# Designing an antibody Fv against NirD

How can an antibody grip a surface where exposed hydrophobic side chains lie among histidines, glutamates and arginines? It has to cover the nonpolar parts while leaving the polar groups with either water or a suitable partner. This is the problem posed by a site made mostly of strands and loops on NirD, the nitrite reductase small subunit from an Acidobacteriota bacterium.

Target sequence: MRWVRVAAADEVPDGRGRAFSAGDLRIALFRDGDTWHAIDESCPHEGTSLAAGVLHEGRVICPLHAWVFDVRTGQCPRGTHEGVRVYATRCEDGWVEVQTP

Starting Fv: VH: EVQLVESGGGVVQPGRSLRLSCAASGFTVEDYNMHWVRQAPGKGPEWVAVIIRYTSYTHSADSVKGRFTISRDNSFNTLYLQMNSLGPEDTAVYYCAREREPTPESSGPSGFEFWGQGTLVTVSS VL: QSVLTQPPSVSGAPGQRVTISCTGSSSNIGAGLDVHWYQQLPGRAPKLLIFDNNKRPSGVPDRFSGSKSGTSASLAITGLQTEDEAYYYCQSGIYLSFSRVFGGGTKVTVL

Co-folded model of the target and the binder:
């Protein structure tokens, strides 16, 4: 497990997401105030970028089918569809870092 | 049996407000994306708004944005449409609709599997 | 105008095949989004007829079929019957949006 620098802290608008590379991984990084959430970029269903989704009340909503993922667990409430992987985040010296395997 | 029953339509003057209700039975309204769709006389349907399952997130058509608000009360299993600043262009039959659960093969937003019978709103001087 | 374009009317004799086009753009059908079709009998709510381009809900006869290619979709009715006289609407989404768009509708007349 290692920390990878992925973005400057000001690159992602509050409440929205943006896609970044963390090593060989593609992640969607969301900002919620001073908190950051990193999940797999690809929606499990069709590979749509979850970075285009909406962060609302701790959940990412995919605009394609409105699939819903909890940002802490990566899973759908009530488990009605496949989830995504969640990655630990931190902000160091104005940079957001993501913890990769 | 899935049922959707709209109510609250009527004749109102321009600038007034109405609140529509959609009583749902046979399913839990929070588990589905729920929509309002309207149909003006002699015209095709026009999508109005959605509330996203498991969330309070909503999205509305540009034509009603800022005037209409979709909401849901999970304890009464009921969907609402608050309509403010009504004008003649809002005259239509208003339907609530339940979006079909997507399949693994689905490519985008799903269709509307269940519809109510609608409630007529007429905005007239 | 409707975001999705349909012919205002089509007609056919009983037993014939009719098709209804639904033309969109790169922001909806052309982005690969699924197309859904609804049948609306006079005085009734729309009823889902075809979903996800070509799938039939339970109870819809196999003489109704759908297809999608490029920016357009098509509904075909084979073996046309008098009860098929109705309005038909196509529907899709908008790419990266929660909005839905409908066609203006096609009246099918059985001669």
């Amino acid at each position: 497990m290692r920390w990878v620098r992925v973005a400057a802290a000001d690159e992602v608008p509050d409440g929205r997401g943006r896609a970044f590379s963390a090593g060989d991984l593609r992640i969607a990084l969301f900002r919620d105030g001073d908190t950051w959430h990193a999940i797999d970029e690809s929606c499990p269903h069709e590979g749509t970028s979850l970075a285009a989704g909406v962060l609302h009340e701790g959940r990412v909503i995919c605009p394609l089918h409105a699939w819903v993922f909890d940002v802490r667990t990566g899973q759908c409430p009530r488990g009605t569809h496949e989830g995504v992987r969640v990655y630990a985040t931190r902000c160091e010296d104005g940079w957001v870092e993501v913890q990769t395997p | 049996e899935v049922q959707l029953v709209e109510s609250g339509g009527g004749v109102v003057q321009p600038g007034r407000s109405l609140r529509l209700s959609c009583a749902a039975s046979g399913f839990t309204v929070e588990d589905y994306n729920m929509h309002w769709v309207r149909q003006a006389p002699g015209k095709g349907p026009e999508w109005v708004a959605v509330i996203i399952r498991y969330t309070s997130y909503t999205h509305s058509a540009d034509s009603v944005k800022g005037r209409f608000t979709i909401s849901r009360d999970n304890s009464f299993n009921t969907l609402y449409l608050q309509m403010n600043s009504l004008g003649p262009e809002d005259t239509a039959v208003y339907y609530c609709a339940r979006e079909r659960e997507p399949t693994p093969e689905s490519s985008g937003p799903s269709g509307f599997e269940f519809w109510g019978q609608g409630t007529l709103v007429t905005v007239s001087s | 105008q409707s975001v999705l374009t349909q012919p205002p009317s089509v007609s056919g004799a009983p037993g014939q095949r009719v098709t209804i086009s639904c033309t969109g753009s790169s922001s909806n059908i052309g982005a690969g989004l699924d197309v859904h079709w609804y049948q609306q009998l006079p005085g009734r709510a729309p009823k889902l007829l075809i979903f996800d381009n070509n799938k039939r809900p339970s109870g819809v006869p196999d003489r109704f079929s759908g297809s999608k290619s490029g920016t357009s979709a098509s509904l075909a009715i084979t073996g046309l019957q008098t009860e098929d006289e109705a309005y038909y609407y196509c529907q899709s989404g908008i790419y990266l949006s929660f909005s839905r768009v409908f066609g203006g509708g096609t009246k099918v007349t059985v001669l």

All structures and outcomes here are computed, from predicted complexes assessed at their interface, and none is measured. Numbering runs sequentially along each chain and follows no antibody scheme. Each trial modifies the incumbent, the best design so far, and is compared with it.

Trial 1. Heavy-chain Y54D/S56G, in CDR-H2, is predicted to bind more weakly. Y54 lies against target C76, P77 and R78 and makes a backbone hydrogen bond with target R59, while S56 hydrogen-bonds to target H56 and E57. The aspartate forms a salt bridge with R78, but heavy-chain E30 loses its own, and heavy-chain R53 now sits near that like charge. Glycine only grazes H56. A new backbone hydrogen bond between heavy-chain T55 and H56 apparently cannot cover these losses.

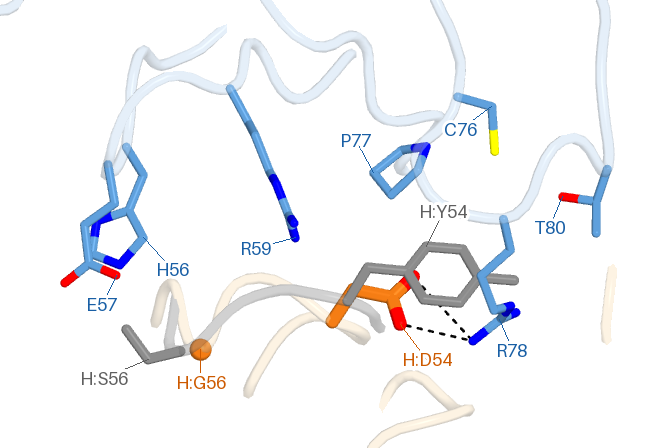
Heavy-chain Y54D/S56G near target H56, E57, R59 and R78, with old side chains gray, new ones orange and target residues blue. Throughout, dashed lines are the polar contacts of just the one model drawn; the text goes by what most predictions agree on, which may be fewer bonds.

Trial 2. Heavy-chain P102R/G108L, in CDR-H3, ranks lower. Arginine replaces proline's packing against target H65 with a hydrogen bond to its backbone, leucine reaches target L64, and heavy-chain S107 settles against H65. However, heavy-chain S106 loses its backbone hydrogen bond with H65, and light-chain F98 loses contact with target V54. The larger side chains may gain their contacts by displacing others.

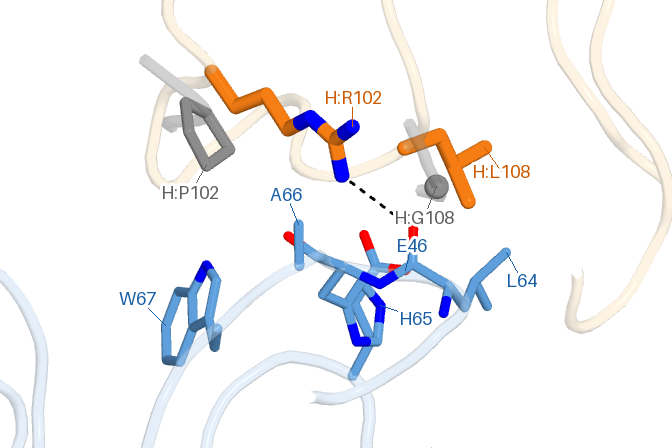
Heavy-chain P102R/G108L beside target L64, H65 and W67.

Trial 3. Heavy-chain I52M/S56K is expected to hurt binding. In the incumbent's CDR-H2, I52 rests on target I61 and A66, and S56 bonds to target H56 and E57. The variant cannot be placed reliably on the target, so its contacts offer no explanation.

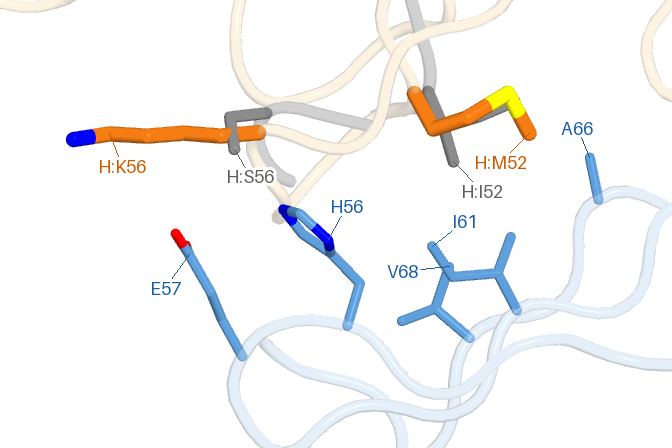
Heavy-chain I52M/S56K with target H56, E57, I61 and A66.

Trial 4. Heavy-chain N33L/R53W is predicted to bind more tightly and becomes the incumbent. Both original residues, in CDR-H1 and CDR-H2 respectively, only skim the target. Leucine now meets target A66, while tryptophan lies against A66 and target R78 and hydrogen-bonds to the A66 backbone. R78 trades its salt bridges with heavy-chain E30 and D31 for one with heavy-chain E101 and a backbone hydrogen bond with D31. Heavy-chain Y54 switches from bonding with target R59 to packing against it. Filling loosely occupied space around A66 plausibly helps, though neither substitution is tested alone.

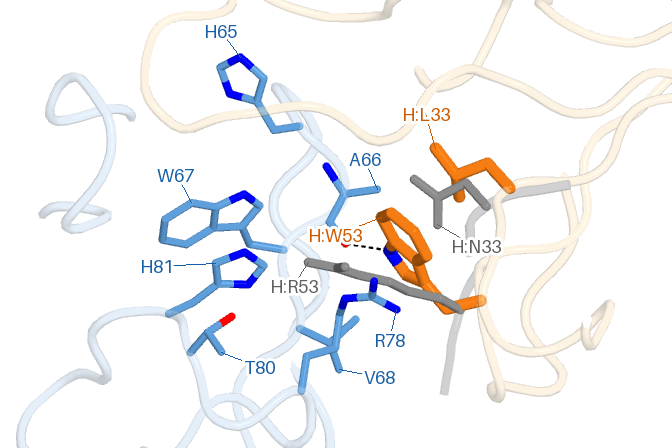
Heavy-chain N33L/R53W around target A66, W67, R78 and H81.

Trial 5. Heavy-chain Y54D/P109K is predicted to diminish binding. The tyrosine covers target R59, V68 and P77, whereas aspartate scarcely reaches R59. In CDR-H3, lysine replaces a marginal contact with target L64 by a hydrogen bond to the backbone of target P63. Both trials containing Y54D rank lower, suggesting that the ring matters, although each includes another substitution.

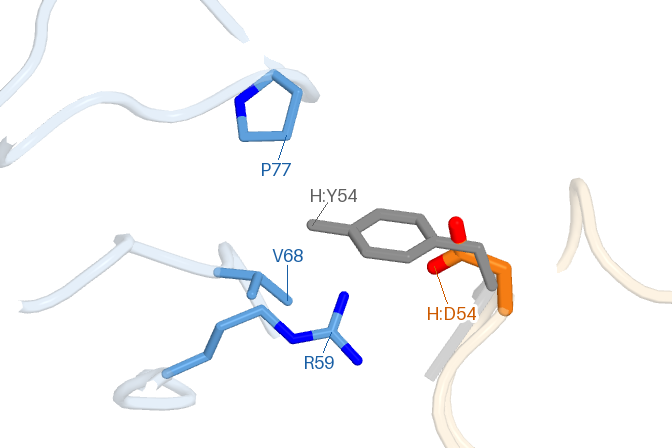
Heavy-chain Y54D beside target R59, V68 and P77.

Trial 6. Light-chain L96V, in CDR-L3, ranks about level with the incumbent and is not kept. Leucine touches target A52 and P63, and the shorter valine retains only P63. The A52 contact therefore seems dispensable, though heavy-chain Y54 also shifts, exchanging packing against target R59 and V68 for a backbone hydrogen bond with R59.

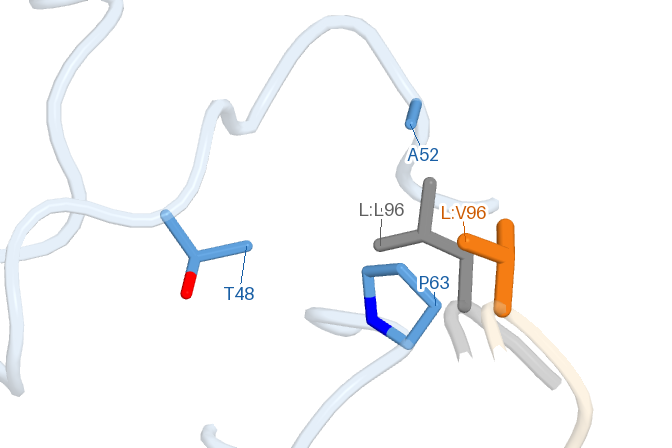
Light-chain L96V near target T48, A52 and P63.

Trial 7. Heavy-chain S107D leaves predicted binding essentially unchanged, and the incumbent stays. This CDR-H3 serine makes only glancing contact with target E46 and H65. Aspartate brings a negative charge close to E46 without evident cost, perhaps because water screens the repulsion.

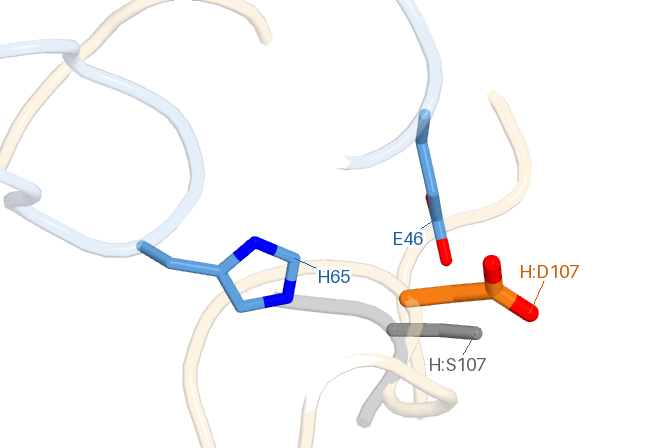
Heavy-chain S107D beside target E46 and H65.

Trial 8. Heavy-chain Y57F/S107Y is expected to be a stronger binder, and both substitutions are carried forward. In CDR-H2, phenylalanine keeps the tyrosine's contacts with target V54, H56 and I61, so the hydroxyl appears unnecessary. Y107 spreads over target E46 and L64, providing packing that serine lacks. Elsewhere, heavy-chain W53 reaches target H81, and heavy-chain Y54 gives up packing against target R59 and V68 for hydrogen bonds with R59 and target R78. The added ring at 107 is a plausible source of the gain, but the effects cannot be separated.

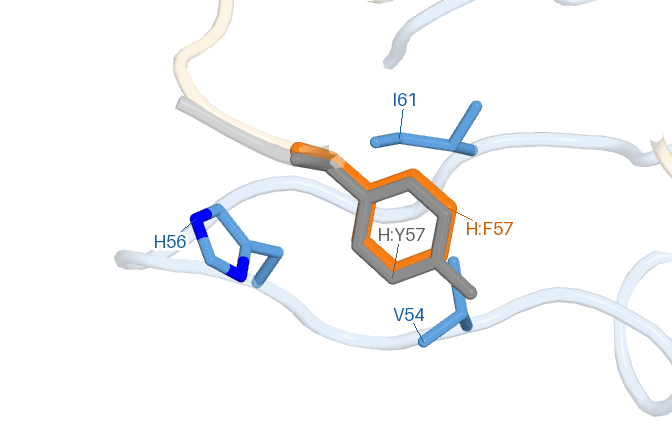
Heavy-chain Y57F against target V54, H56 and I61.

Trial 9. With heavy-chain I52V/S56I, the design ranks lower. Valine, one carbon smaller than isoleucine, largely loses touch with target I61 and A66. Isoleucine at 56 still lies against target H56 and E57, but its side chain cannot make serine's hydrogen bonds. Either looser packing or the covering of unpartnered polar groups could explain the decline.

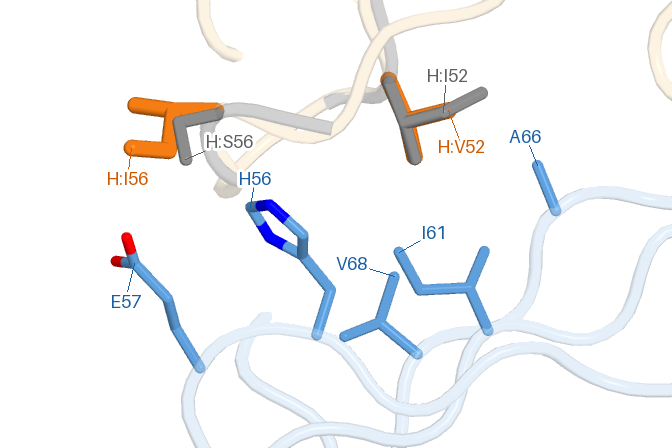
Heavy-chain I52V/S56I with target H56, E57, I61 and A66.

Trial 10. Heavy-chain P102E is predicted to boost binding and joins the incumbent. Proline's packing against target H65 gives way to hydrogen bonds with target W67 and H81. Because the substitution comes alone, the gain belongs to it. A carboxylate can accept hydrogen bonds from tryptophan and histidine ring NH groups, which may explain why glutamate suits this spot. The arginine side chain of trial 2, a donor, cannot play that role.

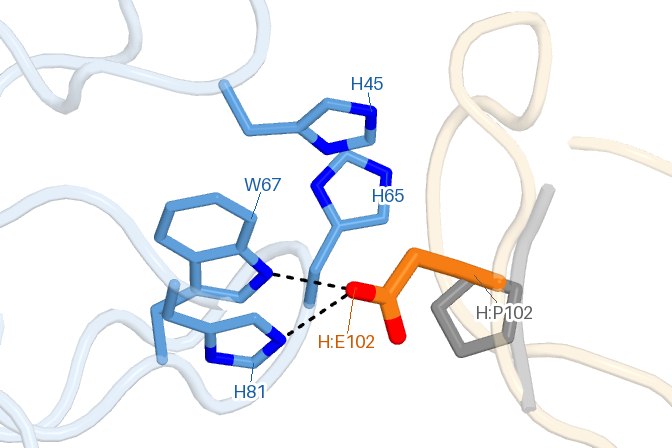
Heavy-chain P102E among target H45, H65, W67 and H81.

Trial 11. Heavy-chain Y107V with light-chain F98D is predicted to bind far more weakly. F98, in CDR-L3, covers target V54, I61, C62 and P63, whereas aspartate finds no lasting contact. Valine surrenders Y107's packing against target E46 and L64, and heavy-chain W53 and E102 both lose target H81. A charge is probably a poor match for the nonpolar patch under F98, but the loss of either ring could contribute.

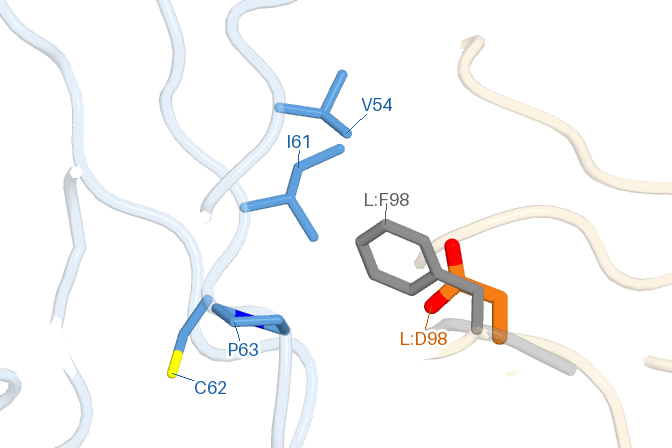
Light-chain F98D beside target V54, I61, C62 and P63.

Trial 12. Heavy-chain W53R/G108S ranks far lower. Serine preserves glycine's backbone hydrogen bond with target H65. The restored arginine bonds to the backbone of target H65 and A66, but lacks tryptophan's packing against target A66, R78 and H81. R78 returns to salt bridges with heavy-chain E30 and D31, dropping its bonds to heavy-chain E101 and Y54. This partly reverses trial 4 and points to the tryptophan, without excluding a cost from G108S.

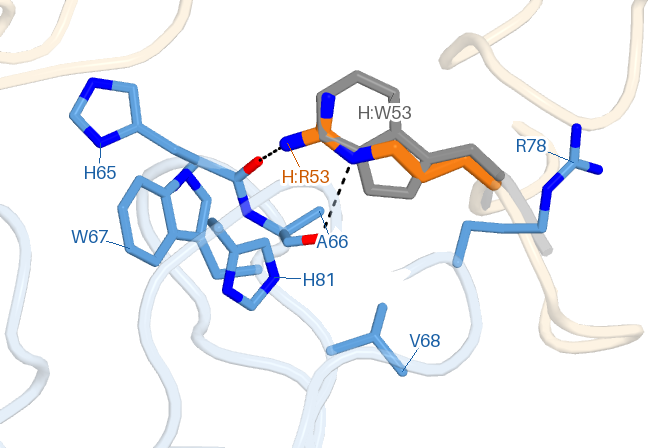
Heavy-chain W53R near target H65, A66, R78 and H81.

Trial 13. Light-chain F98G is expected to be a much weaker binder. Glycine removes the ring that covers target V54, I61, C62 and P63. No trustworthy bound arrangement emerges, so the new contacts are unknown, but this lone substitution supports a major role for F98.

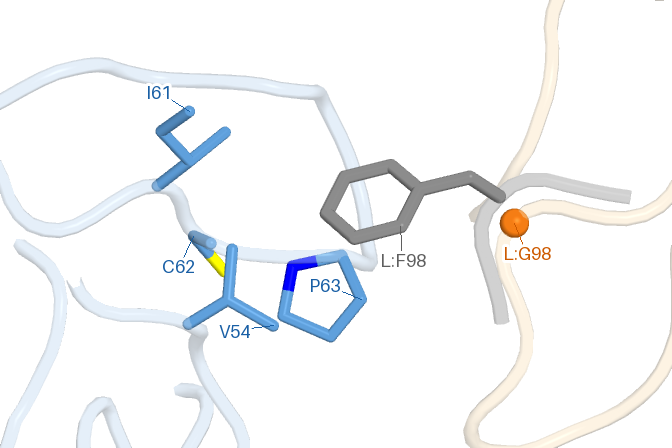
Light-chain F98G, overlaid on the incumbent's pose, with target V54, I61, C62 and P63.

Trial 14. Heavy-chain F57E with light-chain L96F is expected to hurt binding greatly. The glutamate still lies against target H56 and I61 and hydrogen-bonds to H56, but loses target V54. F96 keeps leucine's contact with target P63 and adds target A52. Heavy-chain Y54 and E102 lose hydrogen bonds to target R78 and H81 respectively, and heavy-chain T55 leaves I61. Burying a charge beside nonpolar residues may be costly, or the larger light-chain residue may disturb the fit.

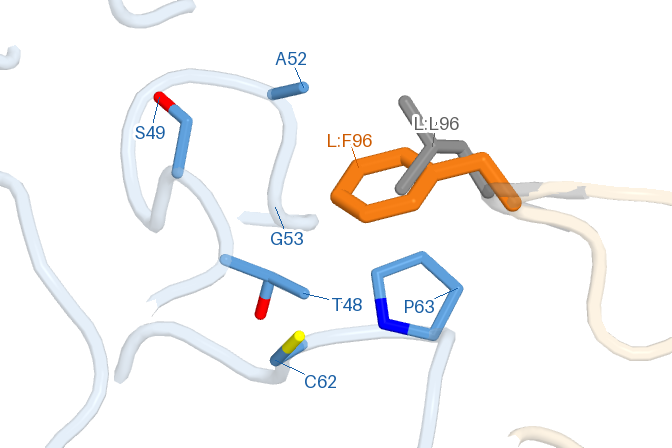
Light-chain L96F near target A52, C62 and P63.

Trial 15. Heavy-chain F57R/G108A is predicted to diminish binding sharply. In the incumbent, F57 covers target V54, H56 and I61, and G108 makes a backbone hydrogen bond with target H65. The variant's placement is too uncertain to explain the result, although, together with trial 14, the outcome suggests that charge is unwelcome at heavy-chain position 57.

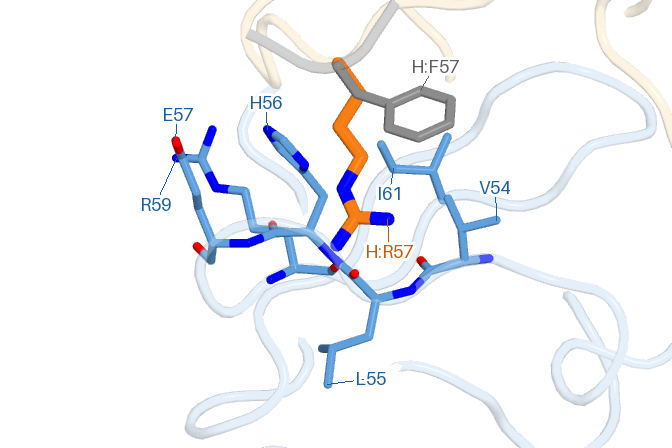
Heavy-chain F57R, overlaid on the incumbent's pose, with target V54, H56 and I61.

The best design overall is the incumbent from trial 10, carrying heavy-chain N33L/R53W/Y57F/P102E/S107Y and an unchanged light chain. It ranks far higher than the start, and its interface is predicted with confidence.

Final Fv: VH: EVQLVESGGGVVQPGRSLRLSCAASGFTVEDYLMHWVRQAPGKGPEWVAVIIWYTSFTHSADSVKGRFTISRDNSFNTLYLQMNSLGPEDTAVYYCAREREETPESYGPSGFEFWGQGTLVTVSS VL: QSVLTQPPSVSGAPGQRVTISCTGSSSNIGAGLDVHWYQQLPGRAPKLLIFDNNKRPSGVPDRFSGSKSGTSASLAITGLQTEDEAYYYCQSGIYLSFSRVFGGGTKVTVL

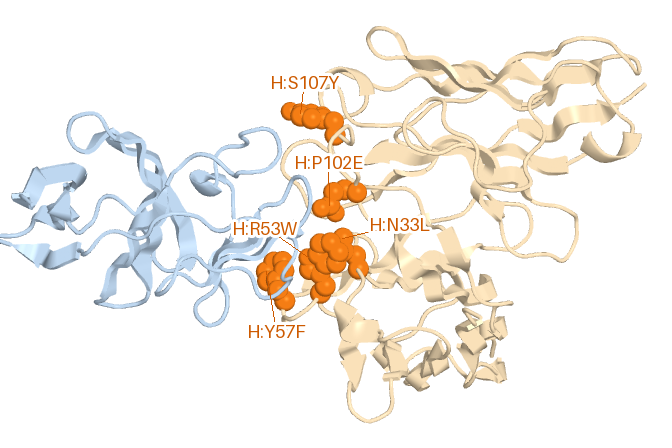
The final complex, with the target pale blue, the binder pale orange and side chains that differ from the start as orange spheres.

The predictions favor aromatic cover for the target's nonpolar surface. Light-chain F98, the best-supported case, and heavy-chain F57 share the patch around target V54 and I61. Heavy-chain W53, with aliphatic L33 and I52, surrounds target A66, while heavy-chain Y54 and Y107 extend the cover to target P77 and L64 respectively. Among polar groups, they favor glutamate at heavy-chain 102 for target W67 and H81, and apparently a small hydrogen-bonding residue at heavy-chain 56 for target H56 and E57. Light-chain 96 tolerates valine, and heavy-chain 107 accepts aspartate in place of serine, neither with a gain.

The predictions disfavor removing the light-chain F98 ring. Less certainly, because the evidence comes from paired substitutions, they also disfavor charge at that position or at heavy-chain 53, 54 and 57, replacing heavy-chain I52 or S56, and enlarging heavy-chain G108. A new hydrogen bond or salt bridge is best judged against the packing given up to make it.